Side-chain changes in a minibinder against an mRNA interferase

The starting design was a helical minibinder of 92 residues, modelled against an mRNA interferase from the Terrabacteria group. It met the target with its first and third helices and the loop after the first. The structures and binding effects described here may be plausible, but all were computed and none was measured.

Target sequence: MNCKQGEIYFVNLEPALGTETKKKRPCLVVSNNHYNRLMNTVIVIPISSSEKYLEEKKYVKSPLYFQVNNKKIHGTAMLQHVRTVDMEVRSETKLVAKLDDRDMRKITNNIKQFF

Starting design: SEEARRLARRIRADMNILLELFLGEDTTNRRLVERALRAGRELMRDARELARFLDDDAREFLYIVYYEQAKRTARFAERAIEDLDRRARRHH

Modelled complex:
């Protein structure tokens, strides 16, 4: 599976496939295209639709929580939940959305500030 | 403790070097790749040392977010160096 930086896919983040309440979540690919081509895993950040990230001051003010808004995905990317994922195993193959370069630069800059 | 804070600061500095390698645009810059390889190895050592000062939850966060990313980024850096060396021998 050839993921590109800025793409959003539904990904199973649960450790085991046998769980009773398993949900796939939209995840943003943040690793660059060179990394994604050379490695068998990619680096993703999950996106939450929970409204608490829009309402509570600690989340709204924090650079760790980015609003992702386009026609197909509305939510908050949670940078501290960054994960390395084998997309062949865990991802649906359908591209959900792709962020433009401006949004990706904001996100990558904020990731750098977090660390 | 002073030691823990020193380790955390160096881990953050090393992580910033790693982040440039996998978040940035095309990463064919040999100097960045070599610097990131060294930073990743240092970060892994520092994370093992810092873990001694942390409770279980903080230790798990350190390993998942910092150590594992450093390990994978160092592996990526090694592969990128090999790829650059191959190109230099065949297409130079």
């Amino acid at each position: 599976m050839n993921c590109k930086q800025g793409e959003i896919y539904f990904v199973n983040l649960e450790p085991a496939l046998g769980t009773e309440t398993k949900k796939k979540r939209p995840c943003l690919v943040v690793s660059n295209n060179h990394y994604n081509r050379l490695m068998n895993t990619v680096i993703v950040i999950p996106i939450s639709s929970s409204e608490k990230y829009l309402e509570e001051k600690k989340y709204v003010k924090s650079p760790l929580y980015f609003q992702v808004n386009n026609k197909k995905i509305h939510g908050t990317a949670m940078l501290q939940h960054v994960r390395t994922v084998d997309m062949e195993v865990r991802s649906e193959t359908k591209l959900v959305a792709k962020l433009d370069d401006r949004d990706m630069r904001k996100i990558t800059n904020n990731i750098k500030q977090f660390f | 403790s002073e030691e823990a804070r020193r380790l955390a600061r160096r881990i953050r500095a090393d992580m910033n070097i790693l982040l440039e390698l996998f978040l940035g645009e095309d990463t064919t810059n040999r100097r960045l790749v070599e610097r990131a390889l060294r930073a990743g190895r240092e970060l892994m050592r520092d994370a093992r040392e810092l873990a001694r000062f942390l409770d279980d939850d903080a230790r798990e966060f350190l390993y998942i977010v910092y150590y594992e990313q450093a390990k994978r980024t160092a592996r990526f850096a090694e592969r990128a160096i090999e790829d650059l060396d191959r190109r230099a021998r065949r297409h130079h």

On the binder's helix 1, Leu19, Phe22 and Leu23 covered a largely hydrophobic surface that included the target's Val30, Tyr35, Ile43 and Ile111. The binder's backbone around the end of that helix formed hydrogen bonds with target Asn32 and Gln5. Helix 3 ran from the target's Phe114 and Phe115, past Thr84, to Leu38 and Met39. Each step below was compared with the parent, the best design up to that point.

Step 1, p.Phe76His, greatly reduced predicted binding. In the parent, Phe76 on helix 3 lay against the target's His34, Tyr35, Leu38 and Met39. The variant could not be placed reliably, so its contacts were unknown, but a smaller, more polar ring probably suited this mostly nonpolar patch poorly.

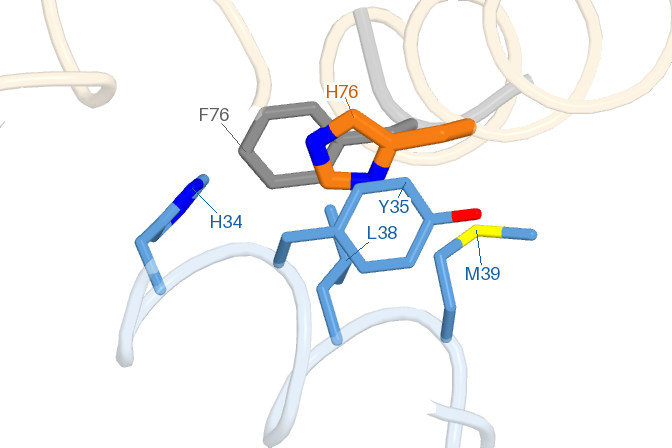
The p.Phe76His site, with the old side chain in gray, the new one in orange and target His34, Tyr35, Leu38 and Met39 in blue. The close-ups each come from a single predicted structure, whose polar contacts are dashed; some don't hold up in repeat predictions, and the text doesn't count them.

In step 2, p.Thr27Tyr left predicted binding about the same. The loop threonine had hydrogen-bonded to target His34, whereas tyrosine rested against His34 and Asn32. Helix 3 also picked up contacts with target Val82 and Leu38. The added packing may only have offset the lost bond, and the mutation was not kept.

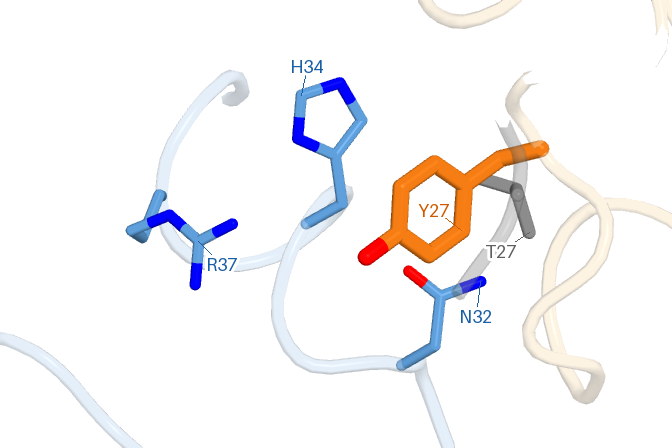
Mutation p.Thr27Tyr beside target Asn32, His34 and Arg37.

Step 3 introduced p.Asn16Phe, and predicted binding was essentially unchanged. Asn16 on helix 1 had only grazed the target's Lys112 and Phe115. The new ring leaned on Lys112, but covering a flexible lysine apparently offered little, and the parent stayed.

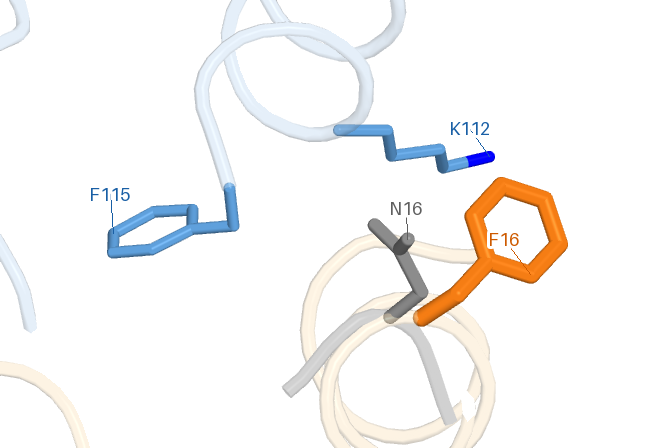
Mutation p.Asn16Phe with target Lys112 and Phe115.

Step 4 combined p.Glu60Arg + p.Phe61Tyr + p.Arg72His and improved predicted binding. All three lay on helix 3, where position 60 made no lasting target contact before or after. Tyr61 kept the contact with target Phe114 and also reached the target's Leu64 and Gln80. His72 lay against target Thr84, as arginine had, and binder Gln69 gained contact with target Val82. This step alone could not divide the credit, and all three mutations passed into the new parent.

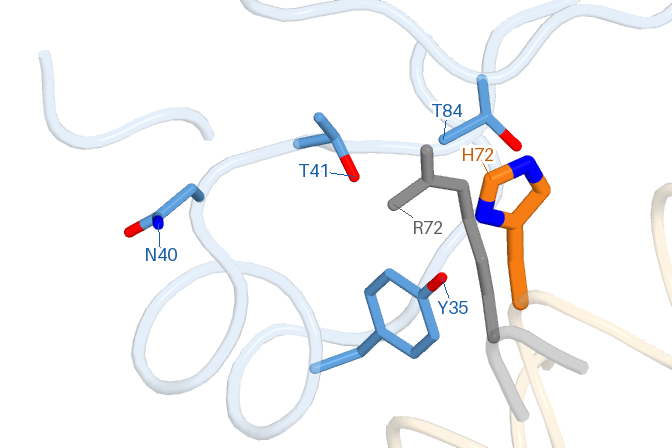
Mutation p.Arg72His among target Tyr35, Asn40, Thr41 and Thr84.

With p.Phe76Met in step 5, predicted binding was reduced. Methionine touched the same target residues as phenylalanine, although binder Tyr61 lost its contact with target Leu64. A flexible chain probably filled the patch less well than a flat, rigid ring. Taken with the histidine result, this suggested that position 76 needed both aromatic shape and nonpolar character.

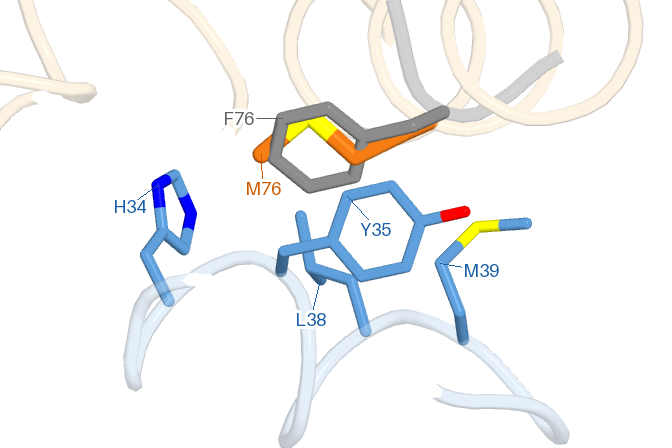
Mutation p.Phe76Met against target His34, Tyr35, Leu38 and Met39.

Step 6, p.Phe22Glu + p.Tyr66Glu + p.Phe76Leu, sharply reduced predicted binding. In the parent, Phe22 had rested on target Tyr35 and Ile43, Tyr66 on target Phe115, and Phe76 on the patch around target Leu38. The variant gave no trustworthy bound arrangement. Removing three rings and setting charges against nonpolar surfaces was a likely cause, but no single mutation could be blamed.

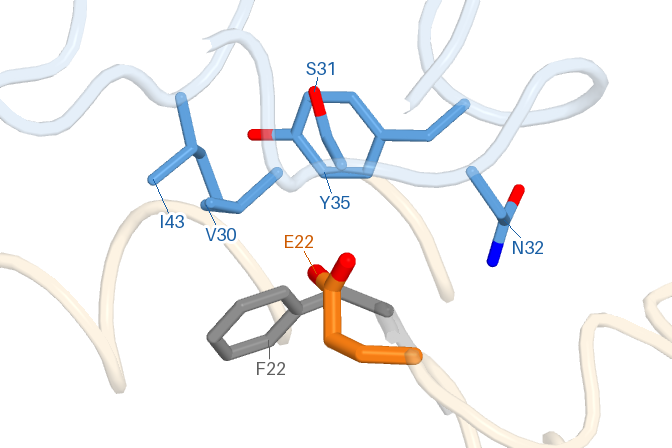
Mutation p.Phe22Glu, overlaid on the parent's pose, near target Val30, Asn32, Tyr35 and Ile43.

In step 7, p.Asp83Glu improved predicted binding. Asp83, far along helix 3, had scarcely reached target Leu38. Glutamate carries the same charge on a chain one carbon longer, and that reach probably allowed its new hydrogen bond to target His34. Binder Leu19 lost contact with target Lys112, and binder Tyr61 with target Leu64, yet the variant became the parent.

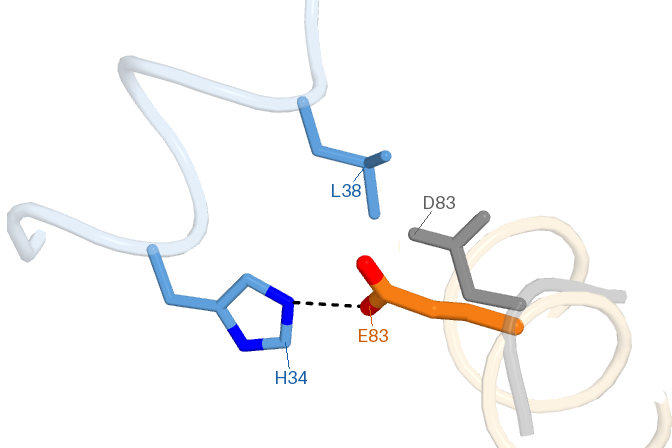
Mutation p.Asp83Glu with target His34 and Leu38.

Step 8 tested p.Leu21Ser, which reduced predicted binding. Both residues bonded to target Asn32 through the backbone, so the contacts did not explain the loss. Serine favors helices less than leucine does and may have loosened the end of helix 1. Leucine was retained.

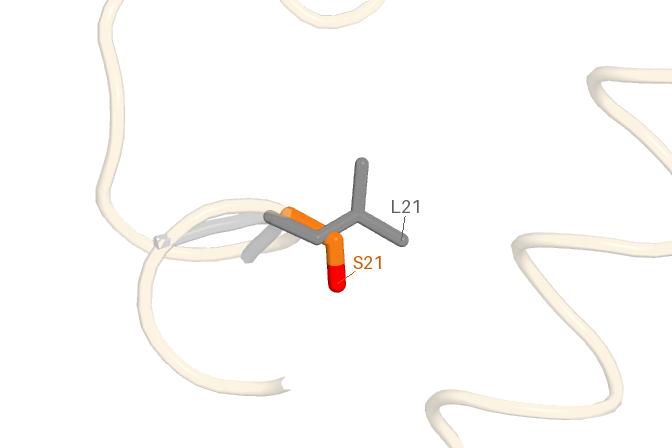
Mutation p.Leu21Ser, with no target residue near enough to be drawn.

After p.Asn16Leu in step 9, predicted binding was much as before. Asn16 touched target Phe115 in this parent, and leucine did the same. As with phenylalanine earlier, a more hydrophobic residue here brought no evident benefit, and it was not adopted.

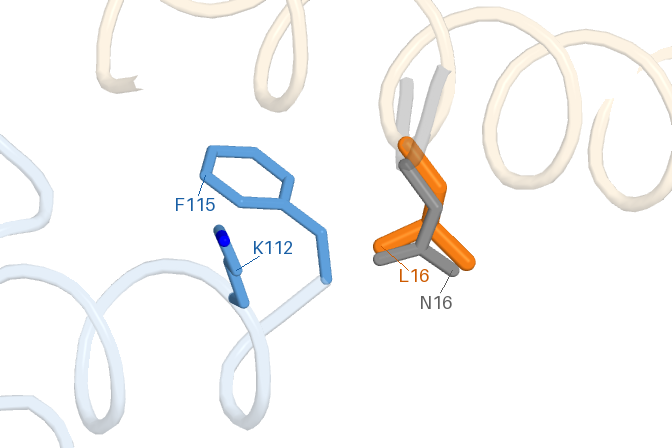
Mutation p.Asn16Leu near target Lys112 and Phe115.

Step 10, p.Tyr66Phe, made no clear difference to predicted binding. Either ring on helix 3 sat against target Phe115, which suggested that the hydroxyl contributed little. The parent kept its tyrosine.

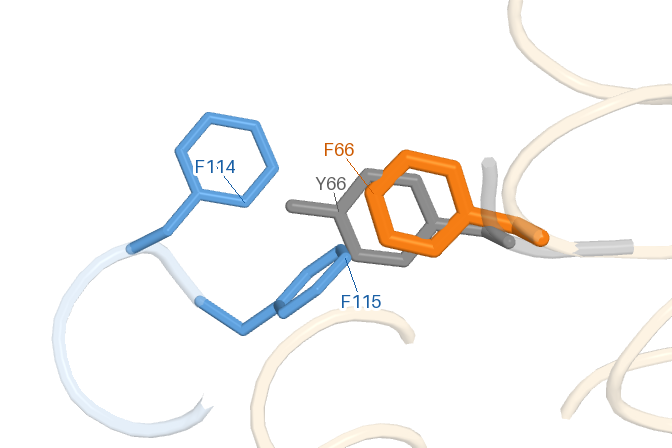
Mutation p.Tyr66Phe beside target Phe114 and Phe115.

In step 11, p.Gln69Asn greatly improved predicted binding. Gln69 on helix 3 had touched target Val82 and hydrogen-bonded to Thr84. Asparagine still bonded to Thr84, added hydrogen bonds to the target backbone at Val82 and Thr84, and packed against Ile43. The shorter side chain seemed to set its amide at a better distance from backbone groups, which have little freedom to move toward a partner.

Other contacts shifted too. Binder Tyr61 bonded to the backbone of target Gln80, binder Ile64 met target Arg83, and binder Leu19 regained target Lys112, while binder Val65 parted from Gln80. This variant became the parent.

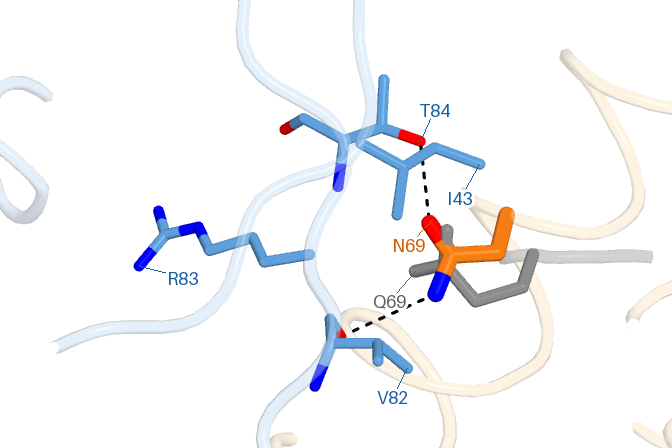
Mutation p.Gln69Asn with target Ile43, Val82, Arg83 and Thr84.

Step 12 restored a starting residue with p.His72Arg, and predicted binding was reduced. His72 by now hydrogen-bonded to target Thr41 as well as touching Thr84, and arginine kept only the Thr84 contact. This reversal isolated one mutation from step 4 and supported histidine, at least in this parent, probably because its compact ring placed a polar nitrogen near Thr41. His72 stayed.

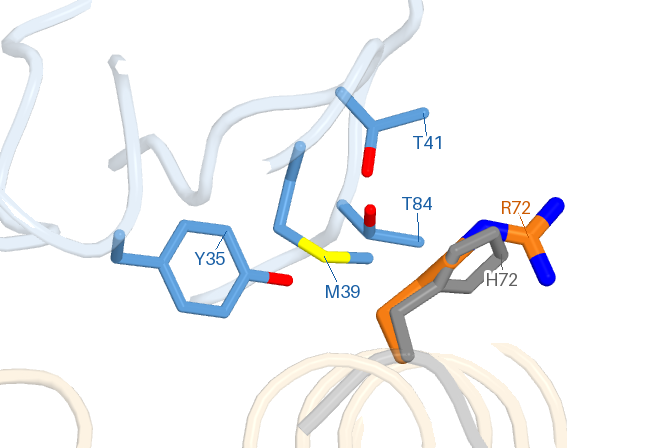
Mutation p.His72Arg among target Tyr35, Met39, Thr41 and Thr84.

With p.Leu23Met in step 13, predicted binding was effectively unchanged. Methionine preserved the backbone bond to target Gln5 and the packing against Val30, Thr108 and Ile111. It also reached target Lys112, but binder Leu19 lost that same contact. The site appeared to accept either nonpolar chain, and leucine remained.

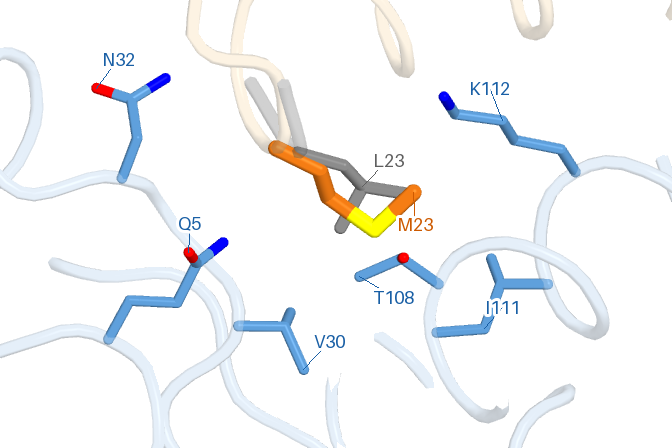
Mutation p.Leu23Met with target Gln5, Val30, Thr108, Ile111 and Lys112.

Step 14, p.Glu20Asp, left predicted binding level with the parent's. Both acids formed a salt bridge from helix 1 to target Lys112, whose flexible side chain could presumably accommodate either length. The mutation was not carried forward.

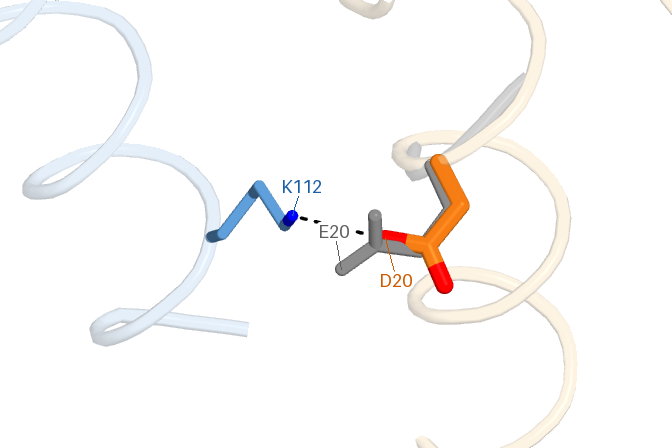
Mutation p.Glu20Asp opposite target Lys112.

Step 15 combined p.Thr27Tyr + p.Tyr61Leu + p.Asn69Leu, and predicted binding was greatly reduced. Tyr27 only brushed target His34, where threonine had hydrogen-bonded, and Leu61 lost the bond to target Gln80 without finding another stable contact. Leu69 still touched target Ile43, but its side chain could not hydrogen-bond to Val82 or Thr84.

Binder His72 gained a bond to target Thr84, while binder Ile64 and Glu83 lost their packing against target Arg83 and Leu38, respectively. Loss of the Asn69 amide was a plausible contributor, given step 11, but the three effects were not separated. The parent stood.

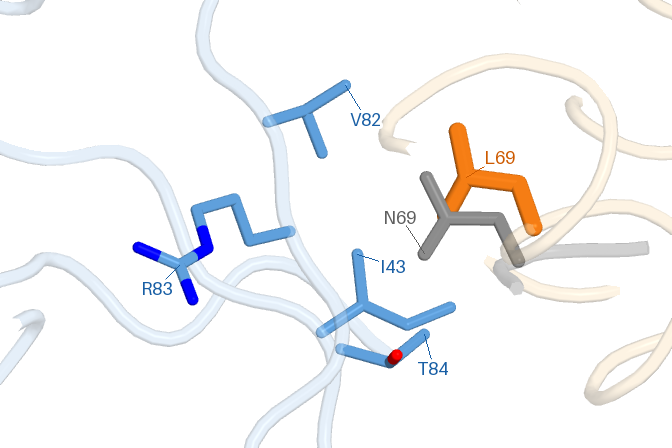
Mutation p.Asn69Leu beside target Ile43, Val82, Arg83 and Thr84.

In step 16, p.Glu83Tyr left predicted binding roughly unchanged. Glutamate had bonded to target His34 and touched Leu38, whereas tyrosine held no consistent contact. The contacts did not explain this tolerance, which cautioned against crediting the gain in step 7 wholly to the His34 bond. Glutamate was kept.

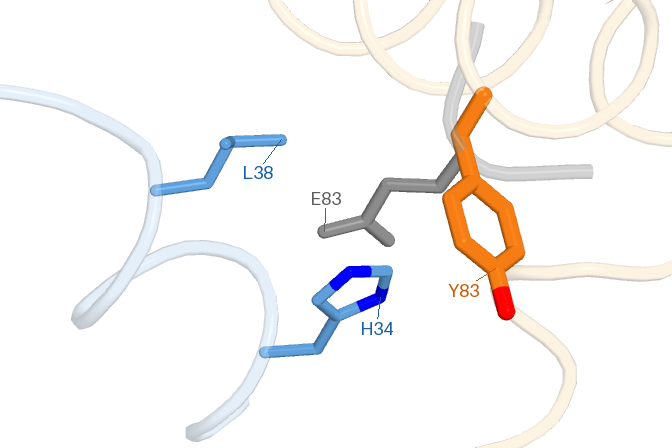
Mutation p.Glu83Tyr near target His34 and Leu38.

Step 17, p.Ile64Val, had no appreciable effect on predicted binding. Both branched side chains on helix 3 lay against target Arg83, so isoleucine's extra carbon seemed dispensable. The parent was retained.

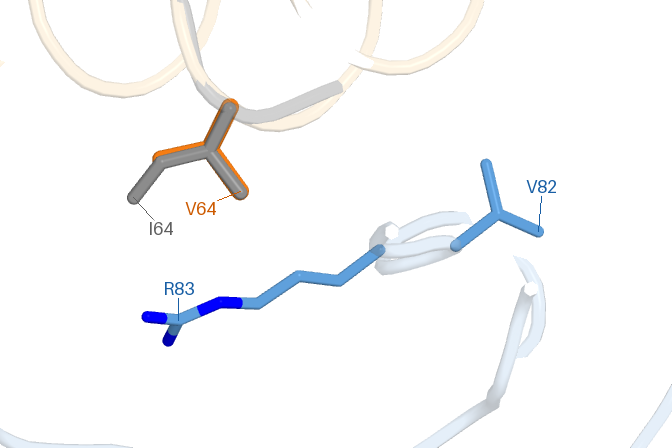
Mutation p.Ile64Val with target Val82 and Arg83.

The best design overall was the one from step 11, carrying p.Glu60Arg + p.Phe61Tyr + p.Gln69Asn + p.Arg72His + p.Asp83Glu. Its predicted binding was greatly improved over the start, and its interface was modelled with confidence.

Final design: SEEARRLARRIRADMNILLELFLGEDTTNRRLVERALRAGRELMRDARELARFLDDDARRYLYIVYYENAKHTARFAERAIEELDRRARRHH

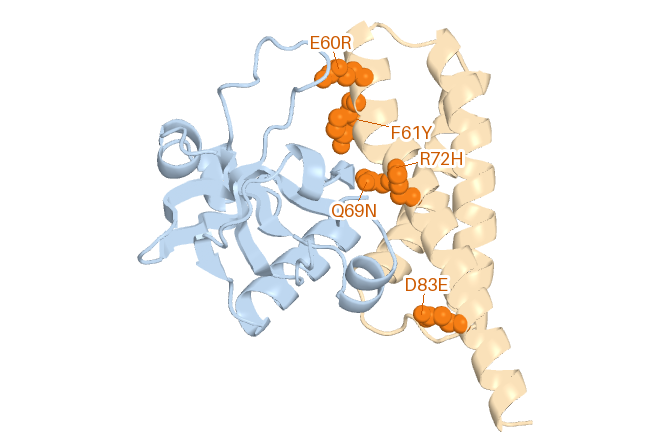
The whole final complex, with the target in pale blue, the binder in pale orange and the side chains that differ from the start as orange spheres.

The predictions favored a binder that joined hydrophobic packing to closely fitted polar groups. Phenylalanine was preferred at binder position 76, against the target's His34, Tyr35, Leu38 and Met39. Binder Leu19, Phe22 and a nonpolar chain at 23 covered more hydrophobic surface, and either ring tried at 66 served against target Phe115. Along the target's Thr41, Ile43 and Gln80 to Thr84, the predictions favored compact hydrogen-bonding residues, above all Asn69 and also His72. Binder Tyr61 bonded there too, although it was never tested alone. Leucine was preferred to serine at binder position 21, and glutamate to aspartate at 83, where tyrosine did about as well as glutamate.

The substitutions tried singly at binder positions 16, 20, 27 and 64 made little predicted difference. The changes to avoid were histidine or methionine at 76, serine at 21, and a return to the longer glutamine at 69 or arginine at 72. On the less certain evidence of combined mutations, the predictions also disfavored acids in place of the rings at 22 and 66, and leucines in place of the hydrogen-bonding residues at 61 and 69.